Biochemist: The target is UPF0235 protein K9W46_05680 from Heimdallarchaeum, possibly just one domain of it.

Target sequence: MQQQQDSLPKYKVRKLFSHPYFSIKKQSIFLKIYVKTRSPKEKIVVEEDKVVVFVKKPPDKGKANKEIISFLSKELNCSSNDIEIVSGMKSHFKTLKIDNKSEEEIIKFLERFKE

Starting minibinder: SARPLSRKATFAQMIAMSRINRALEKGYVKSKKLLRRVIRAAEDNDTSARELNRIAAEIKAEQ

A model of the two together, with the target as the first chain:
């Protein structure tokens, strides 16, 4: 018998599917949002090509950024420590790193707000 | 290599895709026949949520 299989695959086949609103790297979710500040109320609207987050605070001095984290942690039912703005601190287009949420949990969250 | 699904994927398709991704990550796809179905589904942008869910169910049944 010449076939000694000592090498099982050293790694699992990685993800084959991607998603339009977020990406996944090192078990963290990177969600892209577009932020509207100074809105009369907090809301989330998932459009065909972007996720729009409306917040009440102005953009000044990180007020809107704090509200985004607080609002989204409440809606995702997670700690505010699980959400970080990793890109776009001074831009309407932001990338959020979200920890401790599965891929499916994020998809179901976005589905709640689909127009 | 795998191709991303269409930009206009439905949420039902996205949920089914996430379940297949998880199964791949955990090494639950063990047959070459089933792996080929997964790869074809990933390369065909119009694979329905129903077909994707059928693939996910087959992966679970082979465990």
């Amino acid at each position: 018998m010449q076939q000694q299989q000592d090498s099982l695959p050293k790694y699992k086949v990685r993800k084959l599917f991607s998603h339009p609103y977020f990406s996944i790297k090192k078990q963290s979710i990177f969600l892209k949002i577009y932020v509207k500040t100074r809105s009369p109320k907090e809301k989330i609207v998932v459009e065909e090509d972007k996720v729009v987050v409306f917040v009440k605070k102005p953009p000044d001095k990180g007020k809107a950024n704090k509200e985004i984290i607080s609002f989204l942690s409440k809606e995702l039912n997670c700690s505010s420590n699980d959400i970080e703005i990793v890109s776009g601190m001074k831009s309407h287009f932001k990338t959020l790193k979200i920890d401790n949420k599965s891929e499916e949990e994020i998809i179901k969250f976005l589905e709640r707000f689909k127009e | 290599s795998a191709r991303p699904l269409s930009r206009k994927a439905t949420f039902a398709q996205m949920i089914a895709m996430s379940r297949i991704n998880r199964a791949l990550e955990k090494g639950y796809v063990k047959s070459k026949k089933l792996l080929r179905r997964v790869i074809r589904a990933a390369e065909d942008n119009d694979t329905s949520a129903r077909e994707l869910n059928r693939i996910a169910a087959e992966i679970k049944a082979e465990q």

Structural biologist: All structures and effects on binding here are computed, not measured, and reflect how a structure prediction model judges the interface.

Biochemist: The first mutant is R7H, in the binder's first helix. What does Arg7 touch?

Structural biologist: The starting design has no reliable docking position, so no contacts can be assigned. The mutant ranks about the same and is equally hard to place. The starting design remains the incumbent, the best so far.

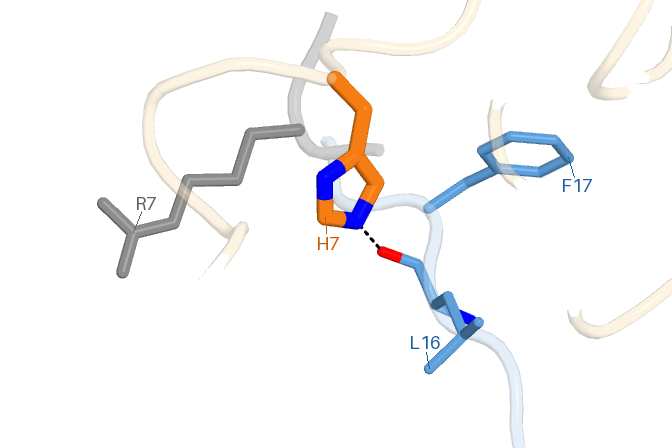
R7H near target Leu16 and Phe17, with the old binder laid onto the new pose, the old side chain gray, the new one orange and target residues blue. These views use one predicted model apiece and draw its polar contacts as dashes; the text counts only contacts that most of the models share.

Biochemist: What about M17K, on the same helix?

Structural biologist: Met17 likewise has no assignable partners. This edit is predicted to boost binding greatly, and the mutant becomes the incumbent. A defined pose appears, with binder Lys17 against target Phe17 and His19. Lysine's carbon chain can lie along rings while its charged tip stays exposed, which may favor this arrangement.

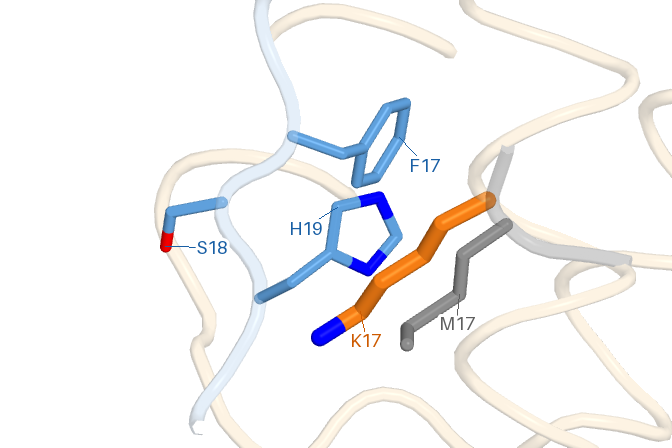
M17K with target Phe17, Ser18 and His19.

Biochemist: With Lys17 in place, what does I15H do?

Structural biologist: Binder Ile15, also in the first helix, only grazes target Ile107 and Glu111. Histidine is predicted to be advantageous and is carried forward. It rests on Ile107 and hydrogen-bonds to target Glu104 and Glu111, so a polar ring seems to suit this acidic helix face. Binder Ser18 also gains a hydrogen bond to Glu104, and binder Lys17 one to the backbone of the target's Ser18.

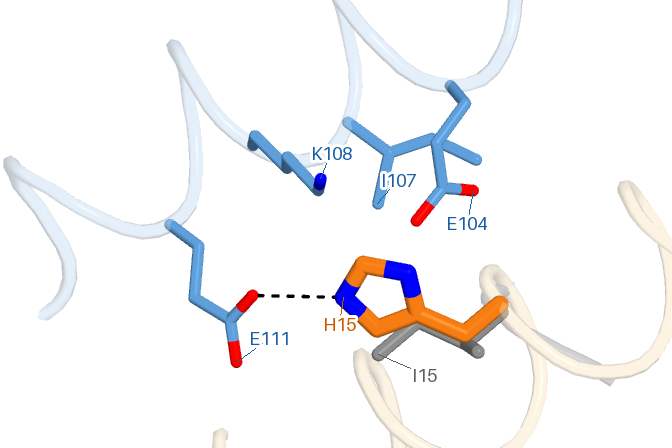
I15H with target Glu104, Ile107, Lys108 and Glu111.

Biochemist: And K17L?

Structural biologist: Binder Lys17 has that backbone bond, plus its contacts with target Phe17 and His19. The mutant ranks far lower. Leucine keeps only Phe17, the pose shifts, and binder Phe11 loses target Val46. A shorter, nonpolar side chain probably cannot replace lysine's reach and charged tip.

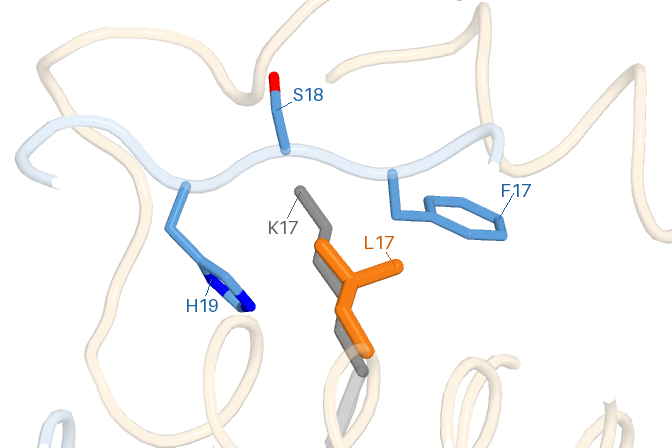
K17L with target Phe17, Ser18 and His19.

Biochemist: What happens with F11A?

Structural biologist: Binder Phe11, in the first helix, nestles among target Tyr21, Val46, Ile107, Leu110, Glu111 and Lys114. Alanine is predicted to diminish binding severely, and the binder can no longer be placed reliably. The ring likely anchors the complex in a largely hydrophobic pocket that a methyl group cannot fill.

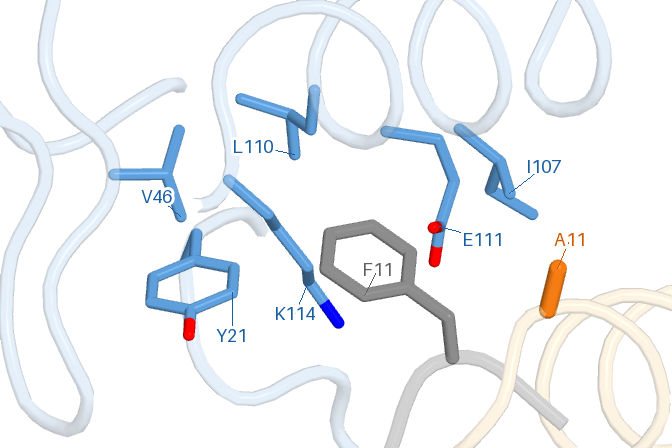
F11A with target Tyr21, Val46, Ile107, Leu110, Glu111 and Lys114.

Biochemist: How does L35M fare, in the second helix?

Structural biologist: Binder Leu35 leans on target Tyr11. The edit is predicted to be tolerated, without displacing the incumbent. Methionine finds no consistent partner, suggesting that this contact contributes little.

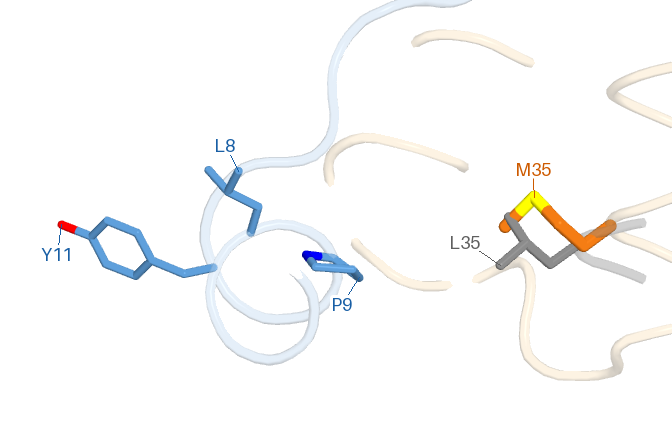
L35M with target Leu8, Pro9 and Tyr11.

Biochemist: K17M restores the original residue, now alongside His15. What follows?

Structural biologist: Binder Lys17 meets target Phe17, His19 and the Ser18 backbone. The reversal is predicted to be damaging. Methionine touches both rings but makes no hydrogen bond, and binder Arg7 loses target Glu48 and Lys114. Covering the rings is apparently only part of lysine's contribution.

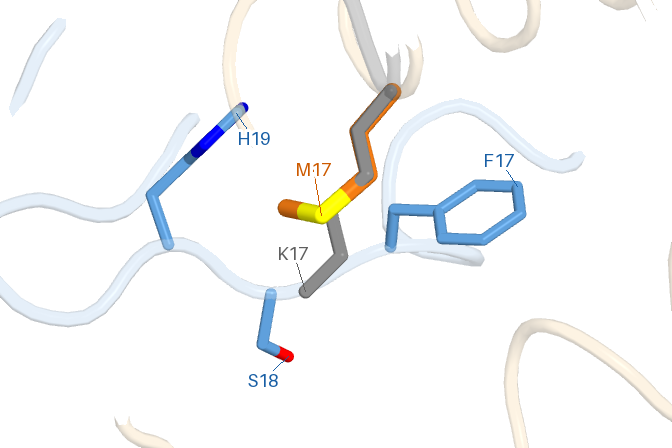
K17M with target Phe17, Ser18 and His19.

Biochemist: What about H15V?

Structural biologist: Binder His15 bridges target Glu104 and Glu111 while touching Ile107. Valine ranks lower. It just brushes Ile107, and binder Phe11 loses its own contact with that residue. The missing hydrogen bonds to the glutamates are a plausible cause, along with the smaller size.

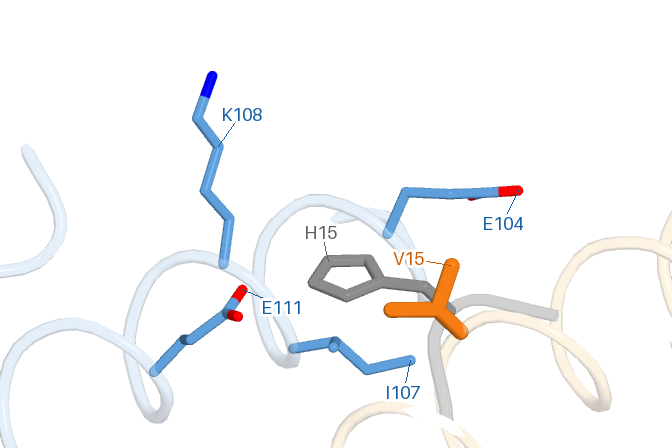
H15V with target Glu104, Ile107, Lys108 and Glu111.

Biochemist: What does A42Q do in the second helix?

Structural biologist: Binder Ala42 sits against target Leu16 and Phe17. Glutamine is predicted to boost binding, giving a new incumbent that also retains Lys17 and His15. Gln42 touches target Lys15 and Phe17 and hydrogen-bonds to the Lys15 backbone, which its length and amide tip presumably allow. In the binder's loop, Gly27 gains a backbone-to-backbone hydrogen bond with target Val13, and Tyr28 meets target Lys10.

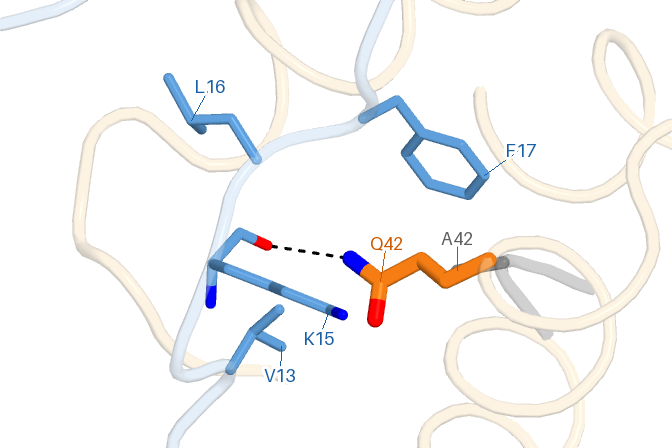
A42Q with target Val13, Lys15, Leu16 and Phe17, the old binder laid onto the new pose.

Biochemist: And H15L on that background?

Structural biologist: Binder His15 still touches target Ile107 and bonds to Glu104 and Glu111. Predicted binding diminishes with leucine. It contacts target Ile107 and Lys108 but cannot bond to the glutamates, and binder Arg7 loses target Glu47, Glu48 and Lys114. Taken with isoleucine and valine, this suggests that hydrophobic bulk is no substitute for hydrogen bonding here.

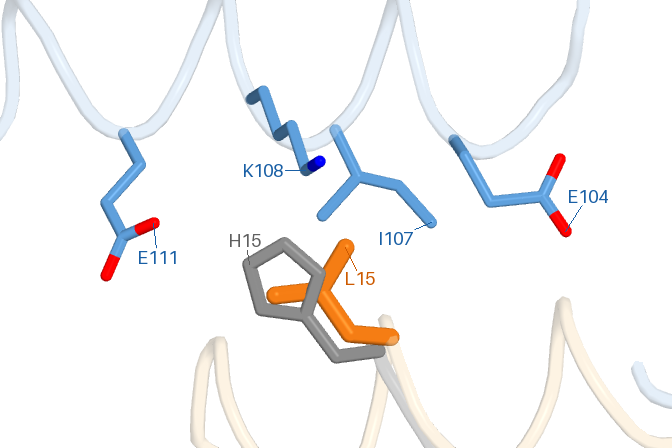
H15L with target Glu104, Ile107, Lys108 and Glu111.

Biochemist: E25R reverses a charge in the loop after the first helix. What is the effect?

Structural biologist: Binder Glu25 has no persistent contact with the target. The ranking is essentially unchanged, so the incumbent stays. Arginine finds no lasting partner either, probably because this position lies outside the interface.

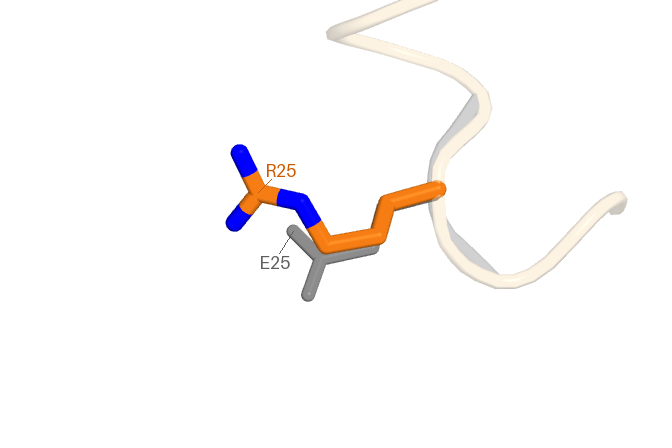
E25R, with no target residue close enough to be drawn.

Biochemist: How about V38L, in the second helix?

Structural biologist: Binder Val38 touches target Phe17. Leucine is predicted to be neutral and is not kept. It reaches target Val13 as well as Phe17, while binder Lys17 loses target His19. The site seems to have room for either hydrophobic side chain.

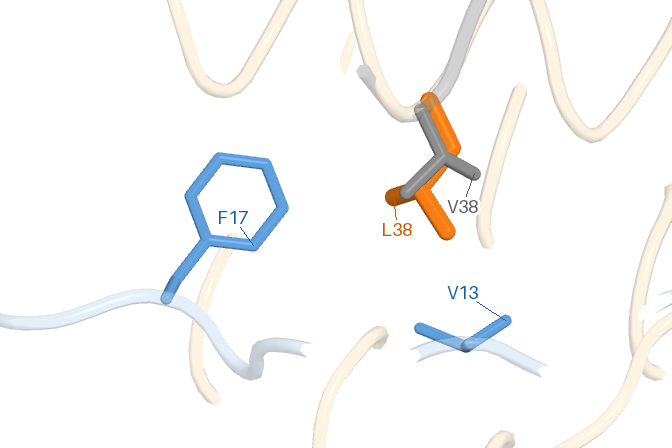
V38L with target Val13 and Phe17.

Biochemist: And K30Y, back in the loop?

Structural biologist: Binder Lys30 only skims target Pro9 and Tyr11. The mutant ranks level with the incumbent, which stands. Tyrosine lies against target Leu8 and Lys10, but contact this near the target's possibly flexible N-terminus may be worth little.

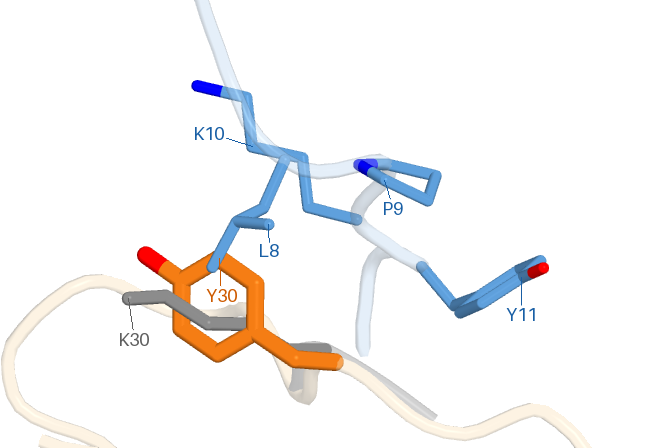
K30Y with target Leu8, Pro9, Lys10 and Tyr11.

Biochemist: What does K17M do now that Gln42 is present?

Structural biologist: In this incumbent, binder Lys17 touches target Phe17 and His19 without the Ser18 hydrogen bond. Methionine is predicted to be very damaging. It holds only Phe17, the pose moves, and binder Arg7 loses target Glu47, Glu48 and Lys114. That hydrogen bond therefore cannot fully explain the preference for lysine, whose charge may help position the helix.

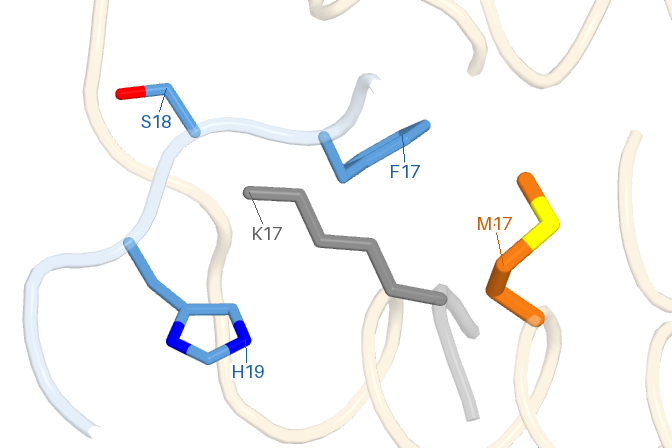
K17M with target Phe17, Ser18 and His19.

Biochemist: What about putting a charge in the second helix with L35K?

Structural biologist: Binder Leu35 rests on target Tyr11. Lysine is predicted to be tolerated, though it is not adopted. It keeps that contact, and binder Arg22 gains a salt bridge to target Glu103. Meanwhile, binder Gly27 and Val29 lose their backbone bonds to target Val13 and Tyr11. These changes may offset each other, or each may matter little.

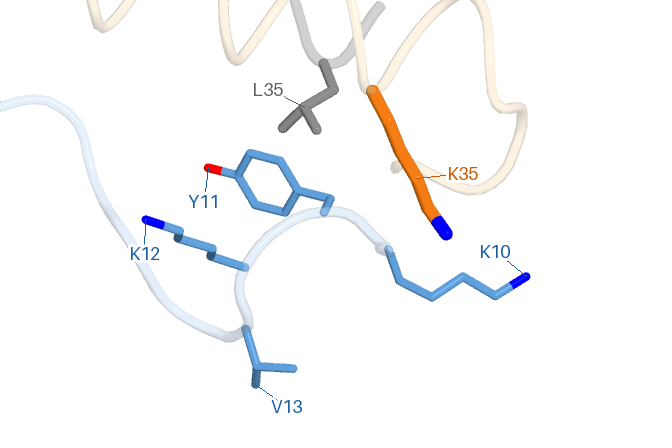
L35K with target Lys10, Tyr11, Lys12 and Val13.

Biochemist: And K17I?

Structural biologist: Binder Lys17 lies along target Phe17 and His19. Isoleucine ranks far lower. It still touches both, although binder Phe11 loses target Tyr21 and binder Arg7 loses target Glu47. The local contacts do not explain so large a drop. Like leucine and methionine, isoleucine lacks the charged tip, which is the likeliest common cause.

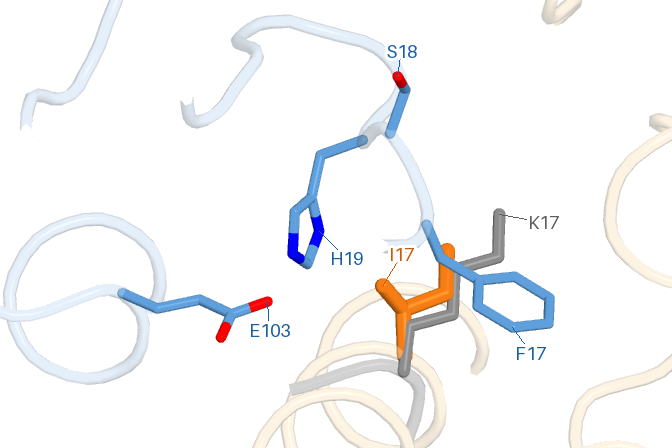
K17I with target Phe17, Ser18, His19 and Glu103.

Biochemist: What does S31E do in the loop?

Structural biologist: Binder Ser31 makes only glancing contact with target Tyr11. Predicted binding hardly changes, and the incumbent holds. Glutamate is just as marginal against Tyr11, so its charge probably faces solvent.

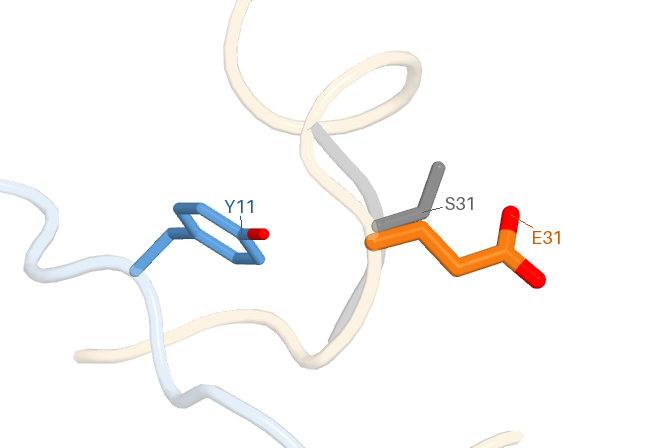
S31E with target Tyr11.

Biochemist: How does Q42T fare?

Structural biologist: Binder Gln42 contacts target Lys15 and Phe17 and bonds to the Lys15 backbone. Threonine is predicted to diminish binding, so glutamine stays. Like alanine, it touches target Leu16 and Phe17 without that bond, and binder Gly27, Tyr28 and Val29 lose their contacts with target Val13, Lys10 and Tyr11. Though polar, threonine is probably too short.

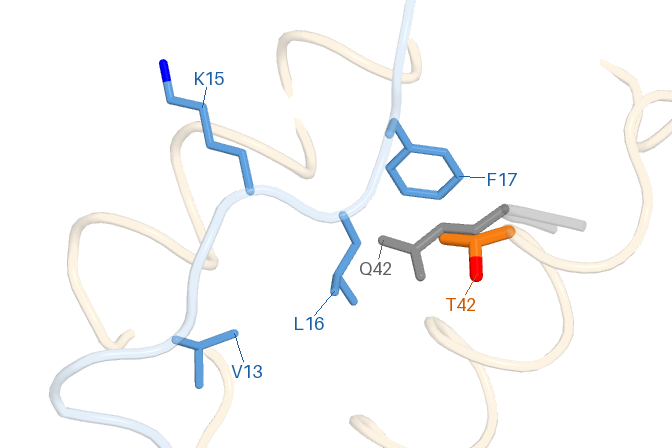
Q42T with target Val13, Lys15, Leu16 and Phe17.

Biochemist: Which design is best overall?

Structural biologist: The one carrying I15H/M17K/A42Q. It ranks far higher than the starting design, and its interface is predicted with confidence.

Final sequence: SARPLSRKATFAQMHAKSRINRALEKGYVKSKKLLRRVIRAQEDNDTSARELNRIAAEIKAEQ

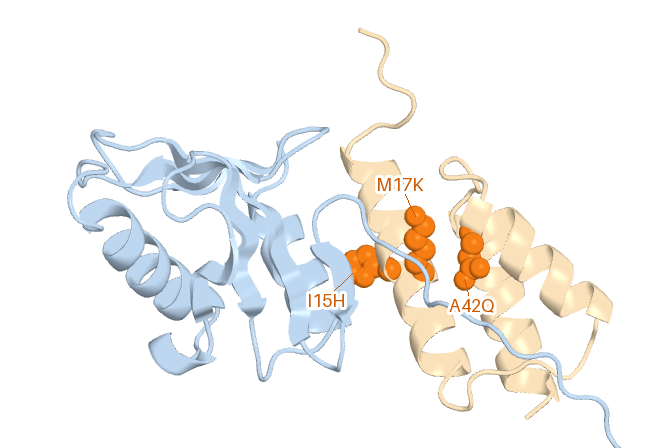
The whole final complex, with the target pale blue, the binder pale orange and side chains that differ from the start as orange spheres.

Biochemist: So what does this target want from a binder?

Structural biologist: The predictions favor a large hydrophobic anchor, phenylalanine at binder position 11, in the pocket around target Tyr21, Val46, Ile107 and Leu110. Around it they favor polar side chains with reach: histidine at binder 15 between target Glu104 and Glu111, lysine at binder 17 along target Phe17 and His19, and glutamine at binder 42 extending to the target's Lys15 backbone.

Other modelled contacts have no edits to test them. Binder Met14 sits against target His19 through Phe22, and binder Ser18 and Asn21 hydrogen-bond to target Glu104 and Glu103, respectively. Binder Ile20, Ala41 and Leu52 help enclose target Phe17.

The edits at binder positions 25, 30, 31, 35 and 38 make little predicted difference, even when they add contacts. The predictions argue against shrinking the anchor to alanine, placing nonpolar side chains at 15 or 17, and using a short side chain at 42.